# Designing a minibinder against ribonuclease VapC

This site on ribonuclease VapC, from the Terrabacteria group, poses a mixed chemical problem. Leucines and alanines lie among arginines, an aspartate and glutamine-bearing loops, so a binder must cover nonpolar surface without stranding polar groups that would otherwise face water.

Target sequence: MATPLVTADTSLIVASLLQWHPLHARAAALLREVRRVPAHALAESFSVLTRLPAQRALRPDLAIRALHGAFPEEPWSLSPAGYQSTLSRLAEAGWGGGRVYDAVIGGTAAEGGARLLSADRRALPTYALVGAAYELVD

Starting 70-residue binder: MRMSPEEALREIERLLAGVKGEDEARRIVDRLRSARSAEEIFDRAIEEIRKNKDPLGNAYLVEVLEELRR

Here is the predicted structure of the unmutated complex.
């Protein structure tokens, strides 16, 4: 039996937590019922939230409370085999560098059988490469 | 309460700016300036946050505000 699950990448997670973000209302509504996100997306979200410019940067203790409060269930993890497959697909495509992090997030969603919601159009080709069932939120 | 009213307003504005943006944080703090003590400032700030109908909620802000007030 397939479980139609929904998860999110960093772009949508961050939008859902920042009330000033142009996509906030849409992202927060879409993620209201999402309780698990990819582990790497949590780490990247923490980095983004604590490195916002000037007085918008969140204190690290606030950032982790927001993330754990919004996504309280154990994060999705990519299996060791999934990591190897992800890297092989990138290598076959001739892609490297920072794309690996989007590939890990996409591969994690694909392995978990979850639809991956994203606000980052630039990441979509990488999600497609690793077989993620993604949806752009605009 | 260990904090002056002015310090309370500054700390609350700093905390809220990241989540709500500078303009909204300033508007909230401006409404709190009429309060007579730091304790009242924190009480009213927490009430403002609790009234927010954000789909994901703001419980984490209330928790941090309670800790700052100590």
């Amino acid at each position: 039996m397939a479980t139609p699950l929904v998860t999110a990448d960093t772009s949508l997670i961050v939008a859902s937590l920042l009330q000033w973000h142009p996509l906030h209302a849409r992202a927060a509504a879409l993620l209201r019922e999402v309780r698990r996100v990819p582990a790497h997306a949590l780490a990247e979200s923490f980095s983004v939230l604590t490195r916002l410019p000037a007085q918008r940067a969140l204190r690290p203790d606030l950032a982790i409370r927001a993330l754990h409060g919004a996504f309280p269930e154990e994060p999705w993890s990519l299996s060791p085999a999934g990591y190897q497959s992800t890297l092989s697909r990138l290598a076959e495509a001739g892609w490297g560098g920072g794309r690996v992090y989007d590939a890990v997030i996409g591969g994690t969603a694909a392995e978990g059988g979850a639809r991956l919601l994203s606000a980052d159009r630039r990441a979509l080709p990488t999600y497609a490469l690793v077989g993620a069932a993604y949806e752009l939120v605009d | 309460m260990r904090m002056s009213p002015e310090e309370a307003l500054r700390e609350i504005e700093r905390l809220l700016a990241g989540v709500k943006g500078e303009d909204e944080a300033r508007r909230i703090v401006d409404r709190l300036r009429s309060a007579r003590s730091a304790e009242e400032i924190f009480d009213r700030a927490i009430e403002e946050i609790r009234k927010n109908k954000d789909p994901l909620g703001n419980a984490y802000l209330v928790e941090v505000l309670e800790e700052l007030r100590r």

All structures and effects on binding here are computed predictions, not measurements. Each design edits the baseline, the best binder so far, and its edits are dropped unless it improves on that baseline.

## N52L+L56K+E63L+E67Q

Binder Asn52 grazes target Gln19, and Leu56 rests on target Ser16 and Ala28. Binder Glu63 and Glu67 pair with target Arg65, though Glu67 also sits near the like-charged target Asp61. The edits likely make a looser binder.

The pose shifts, with Lys56 meeting target Ala70 and Phe71 and Gln67 bonding to target backbone. Losing both salt bridges, along with helix 1's backbone bonds to target Gln19 and Trp20, probably outweighs these gains.

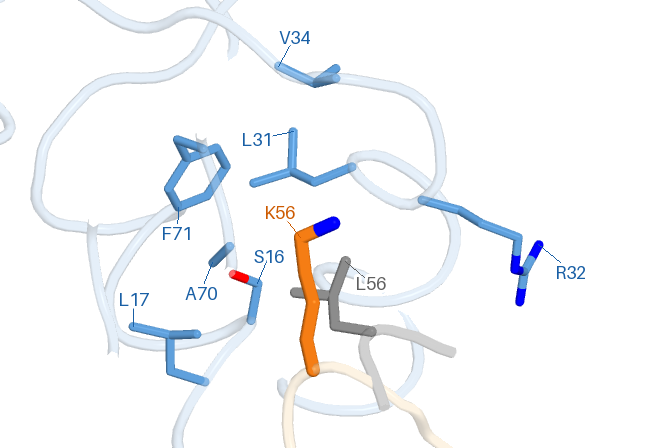
L56K near target Ser16, Ala70 and Phe71, with the old side chain gray, the new one orange and target residues blue. These views use one predicted model apiece and draw its polar contacts as dashes; a bond that most other predictions lack is treated as absent in the text.

## G18S+K20S+L56P+L61M

Binder Gly18 hydrogen-bonds through its backbone to target Trp20, and Lys20 bonds to target Gln19. In helix 4, Leu56 touches target Ser16 and Ala28, and Leu61 touches target Leu62. Predicted affinity falls sharply.

No reliable pose emerges. Replacing the glycine or putting proline in a helix could each disturb the backbone.

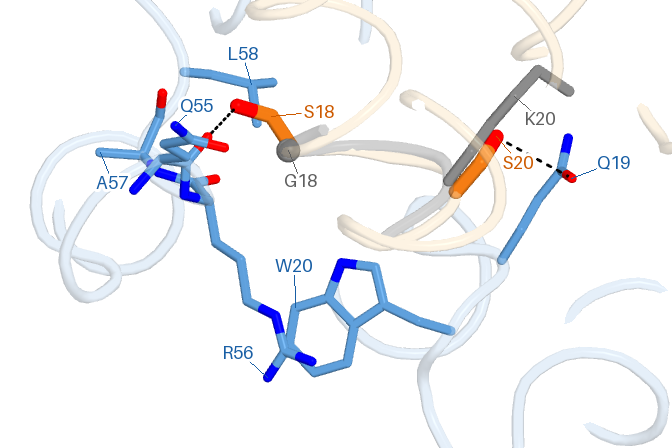
G18S and K20S near target Gln19 and Trp20.

## G18L+E22W+V64Y+E67Y

Binder Gly18 bonds to target Trp20, Glu22 and Glu67 pair with target Arg56 and Arg65, and Val64 skims target Arg59, Leu62 and Arg65. This design is predicted to underperform the baseline by far.

Its placement is uncertain. It adds bulk and removes two acidic partners for arginine, but no single edit can be blamed.

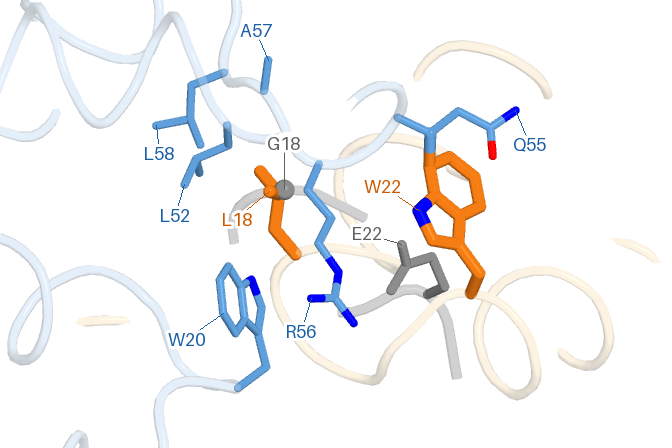
G18L and E22W near target Trp20 and Arg56.

## G57I

Binder Gly57, in helix 4, has no stable target contact. Isoleucine here likely loosens binding.

Ile57 reaches target Gln19, but binder Pro55 leaves target Ala28 and Ala29, and Leu56 trades target Ser16 for Ala70. The added bulk may push its neighbors into positions that suit them less.

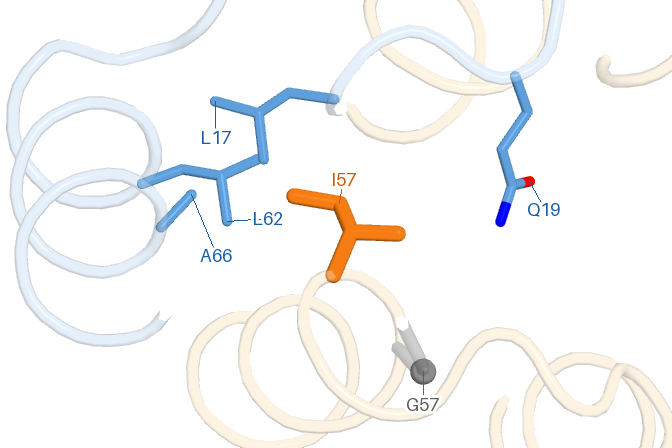
G57I near target Leu17 and Gln19.

## Y60L

Binder Tyr60, in helix 4, lies against target Leu62, Arg65 and Ala66. With leucine, computed affinity decreases.

Leu60 keeps those partners, but binder Val19 loses target Leu58, and Pro55 loses target Ala28 and Ala29. The cost may lie in how the whole binder settles.

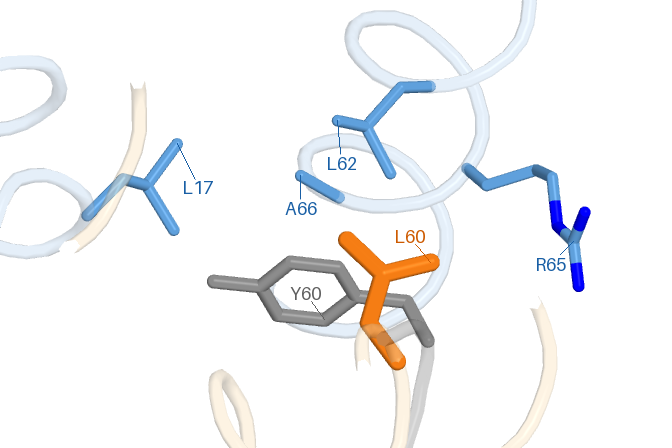
Y60L beside target Leu62, Arg65 and Ala66.

## G18A+D54P+L56F+N58A

Binder Gly18, Asp54 and Asn58 hydrogen-bond to target Trp20, His24 and Gln19 respectively, while Leu56 touches target Ser16 and Ala28. The design trails the baseline widely in modelled binding.

There is no dependable pose. Removing two polar side chains may contribute, as may replacing the glycine.

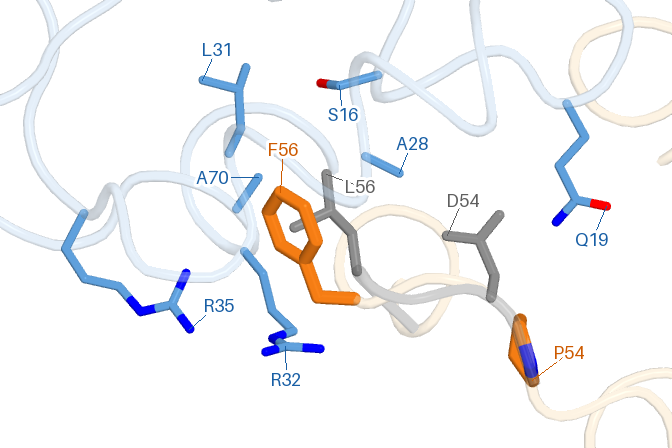
L56F and D54P near target Ser16, Gln19 and Ala28.

## G18E

This edit changes only binder Gly18, the helix 1 partner of target Trp20. It likely makes a much looser binder.

The complex is not confidently placed. Designs carrying serine, leucine or alanine here fare similarly, suggesting that the position lacks room for a side chain or needs glycine's backbone freedom.

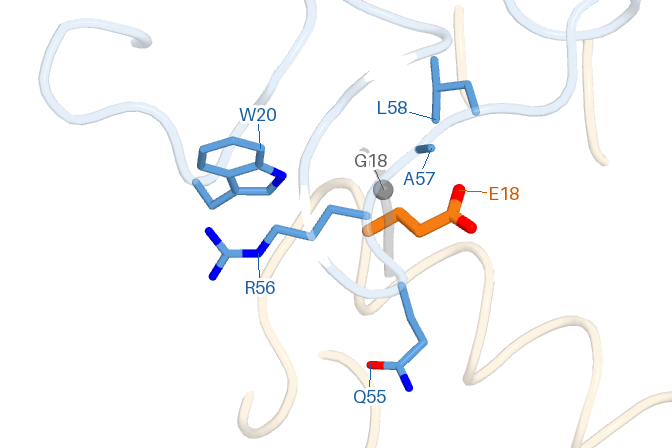
G18E near target Trp20, Gln55 and Arg56.

## E63R

Binder Glu63, in helix 4, forms a salt bridge with target Arg65. With the charge reversed, predicted affinity drops steeply.

No trustworthy pose remains, plausibly because repulsion between arginines replaces an attraction.

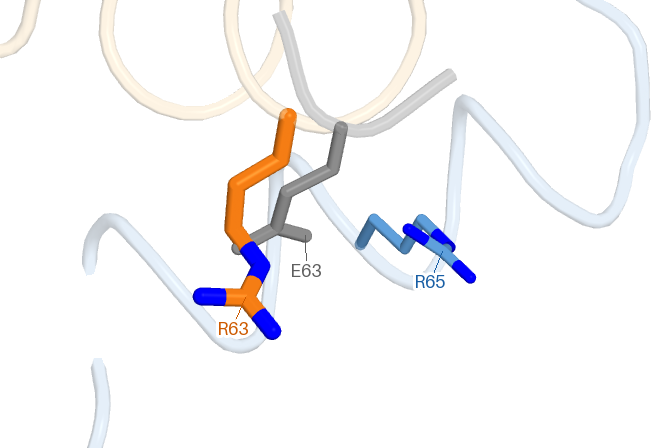
E63R beside target Arg65.

## N52F

Binder Asn52 sits in a loop and only brushes target Gln19. The phenylalanine design is expected to bind far less well than the baseline.

Its pose is unresolved, and so faint an original contact does not explain the loss.

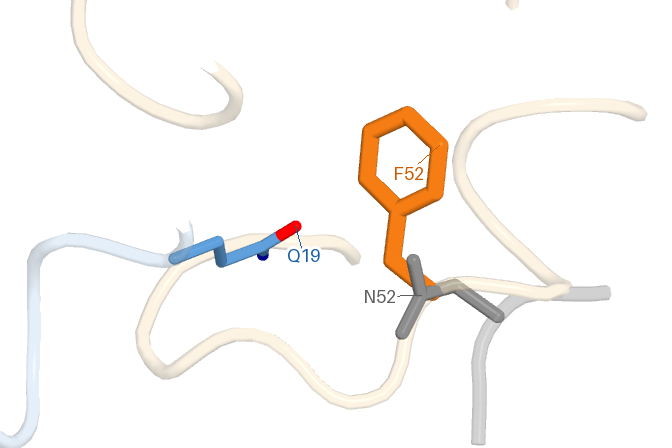
N52F beside target Gln19.

## L56F+G57I+Y60L+V64Y

Along binder helix 4, Leu56 touches target Ser16 and Ala28, and Gly57 has no steady partner. Tyr60 covers target Leu62, Arg65 and Ala66, while Val64 hardly reaches the target. Together the edits likely make a tighter binder, which becomes the baseline.

Phe56 covers target Ala66, Gly69 and Ala70, Ile57 meets target Leu17 and Gln19, and Leu60 keeps the old partners. Tyr64 hydrogen-bonds to target Asp61 and lies along target Leu62 and Arg65. Binder Glu11 gains a salt bridge to target Arg59, though binder Arg14 also brings a like charge close.

G57I and Y60L are each unfavorable alone, so the helix face probably fits as a unit.

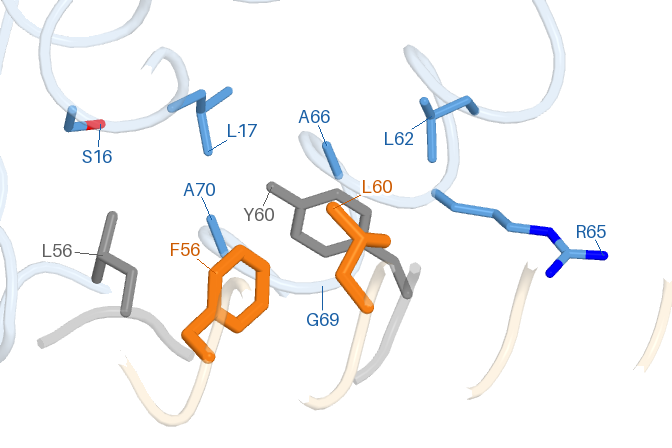
L56F and Y60L near target Leu62, Ala66, Gly69 and Ala70.

## Y64L

Binder Tyr64 bonds to target Asp61 and contacts target Leu62 and Arg65. With leucine, computed affinity is greatly reduced.

No convincing pose is found. Leucine lacks both the hydroxyl and the ring's reach, and either may matter.

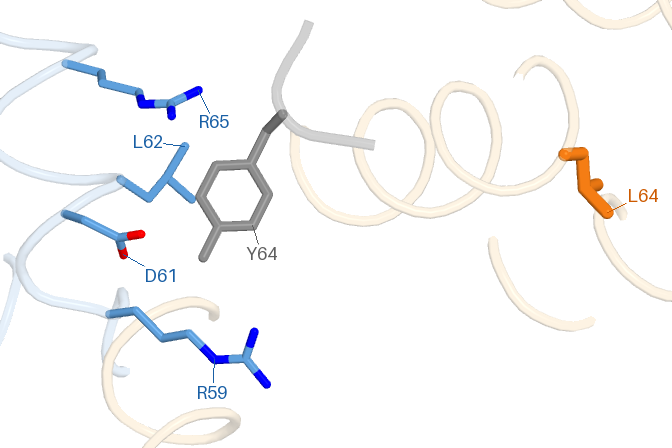
Y64L near target Asp61, Leu62 and Arg65.

## A17M

Binder Ala17, in helix 1, touches target Gln55. The methionine design is predicted to outperform the baseline and replaces it.

Met17 keeps that partner, and binder Phe56 gains target Leu17. The longer, flexible side chain may cover the glutamine more fully.

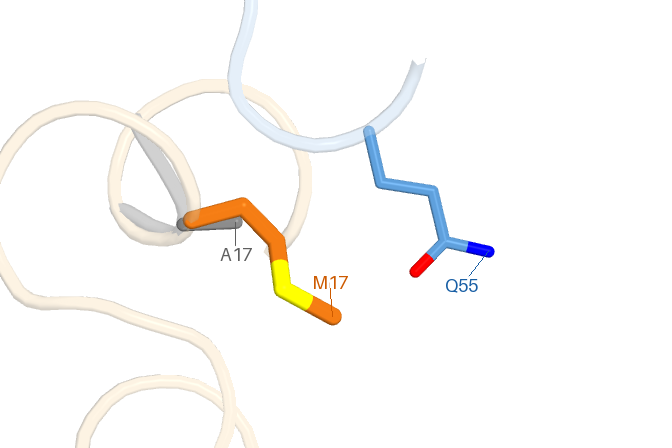
A17M beside target Gln55.

## V19S

Binder Val19 rests against target Gln19, and their backbones share a hydrogen bond. Serine likely loosens binding greatly.

The pose becomes uncertain. Serine could make the same backbone bond, so valine's nonpolar branches probably help seat or shield it.

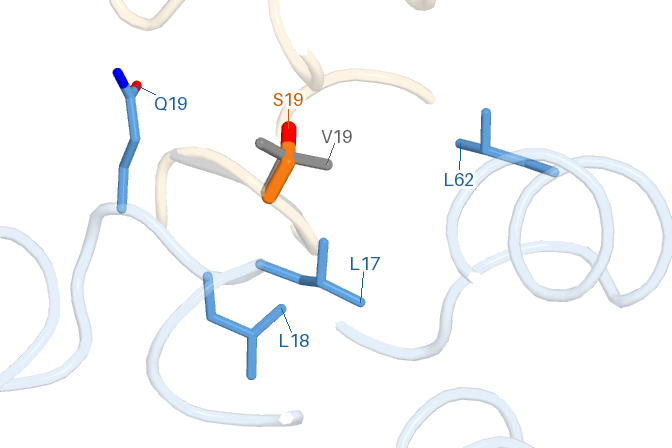
V19S near target Leu18, Gln19 and Leu62.

## L15V

Binder Leu15, in helix 1, contacts target Leu62. With valine, predicted affinity increases, and the edit joins the baseline.

Val15 only grazes target Arg59 and Leu62, but binder Met17 gains target Arg56 and binder Val19 regains target Leu58. Some contacts with target Gln19 and Leu17 lapse. The smaller residue may let helix 1 settle more favorably.

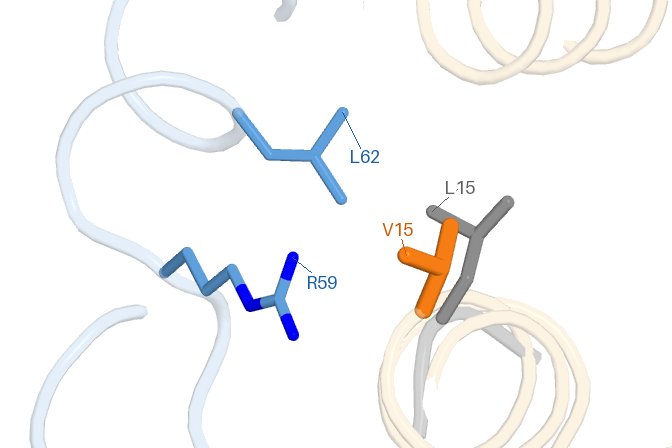
L15V near target Arg59 and Leu62.

## E11A+R14E+E22N+F56M

Binder Glu11 and Arg14 both adjoin target Arg59, Glu22 skims target Arg56, and Phe56 covers target Ala66, Gly69 and Ala70. This design falls far short of the baseline in modelled binding.

Glu14 takes over the salt bridge and Asn22 bonds to the backbone of target Ala54, but Met56 holds only target Ala70. Lost aromatic coverage is one possible cause among several.

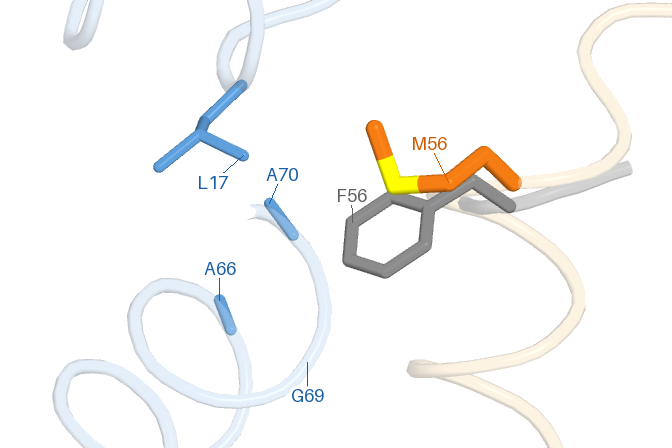
F56M near target Ala66, Gly69 and Ala70.

## V19N+N52S+I57Q+E67I

Binder Val19, Asn52 and Ile57 all engage target Gln19, with Asn52 now hydrogen-bonded to it, while Glu67 pairs with target Arg65. The edits likely give a far looser binder.

No pose is well supported. Making two nonpolar contacts polar and deleting a salt bridge could both contribute.

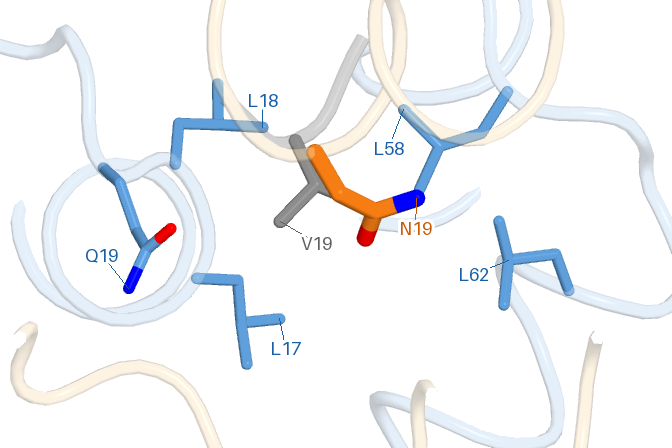
V19N near target Gln19 and Leu58.

## K20L+F56W+Y64V+E67R

Binder Lys20 and Tyr64 hydrogen-bond to target Gln19 and Asp61, Phe56 covers the patch around target Gly69, and Glu67 pairs with target Arg65. Computed affinity decreases markedly.

Trp56 meets target Leu17, Ala66 and Ala70, but Leu20 and Val64 lose the hydrogen bonds. Arg67 places positive charge beside target Arg65. These changes probably outweigh binder Glu63's renewed salt bridge to that arginine.

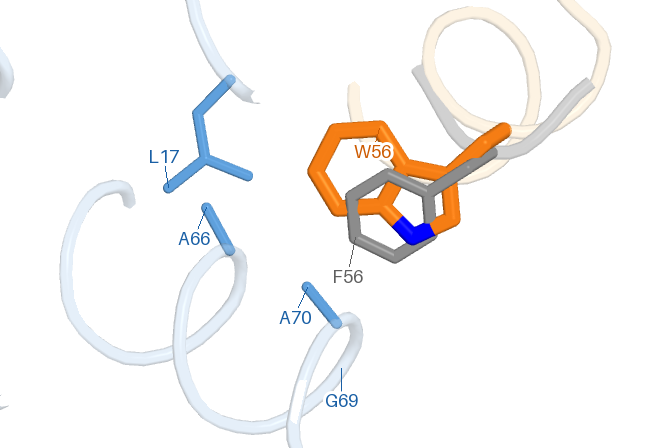
F56W near target Leu17, Ala66 and Ala70.

## What the target asks of a binder

The best design carries L15V+A17M+L56F+G57I+Y60L+V64Y. Its interface is confidently modelled, and it is predicted to bind far better than the start.

Final sequence: MRMSPEEALREIERVLMGVKGEDEARRIVDRLRSARSAEEIFDRAIEEIRKNKDPFINALLVEYLEELRR

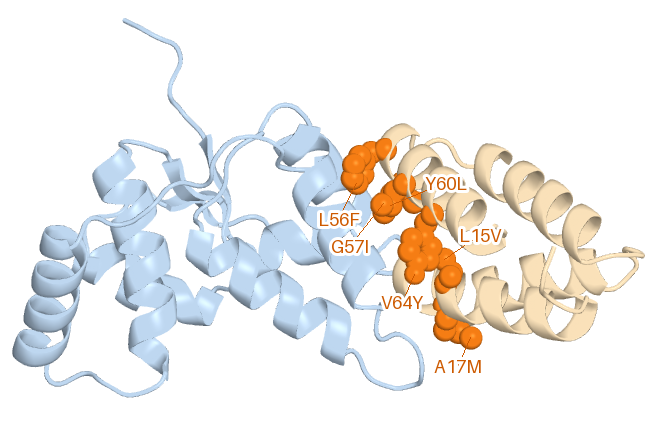
The final complex, with the target pale blue, the binder pale orange and side chains changed from the start as orange spheres.

On binder helix 4, the predictions favor a nonpolar face adopted as a set: phenylalanine at 56 over target Ala66, Gly69 and Ala70, isoleucine at 57 against target Leu17, and leucine at 60 against target Leu62. Tyrosine at 64 completes the set by reaching target Asp61.

On helix 1, they favor glycine at 18 and valine at 19 for backbone bonding to the target's Gln19–Trp20 loop, with methionine at 17 and the smaller valine at 15. The best design also keeps binder Lys20, Asn52 and Asp54 as hydrogen-bond partners, and Glu11 and Glu67 opposite target Arg59 and Arg65, though most of these are never edited alone.

The predictions disfavor a side chain at binder position 18, a polar residue at 19, phenylalanine at 52, leucine in place of Tyr64, and positive charge facing target Arg65.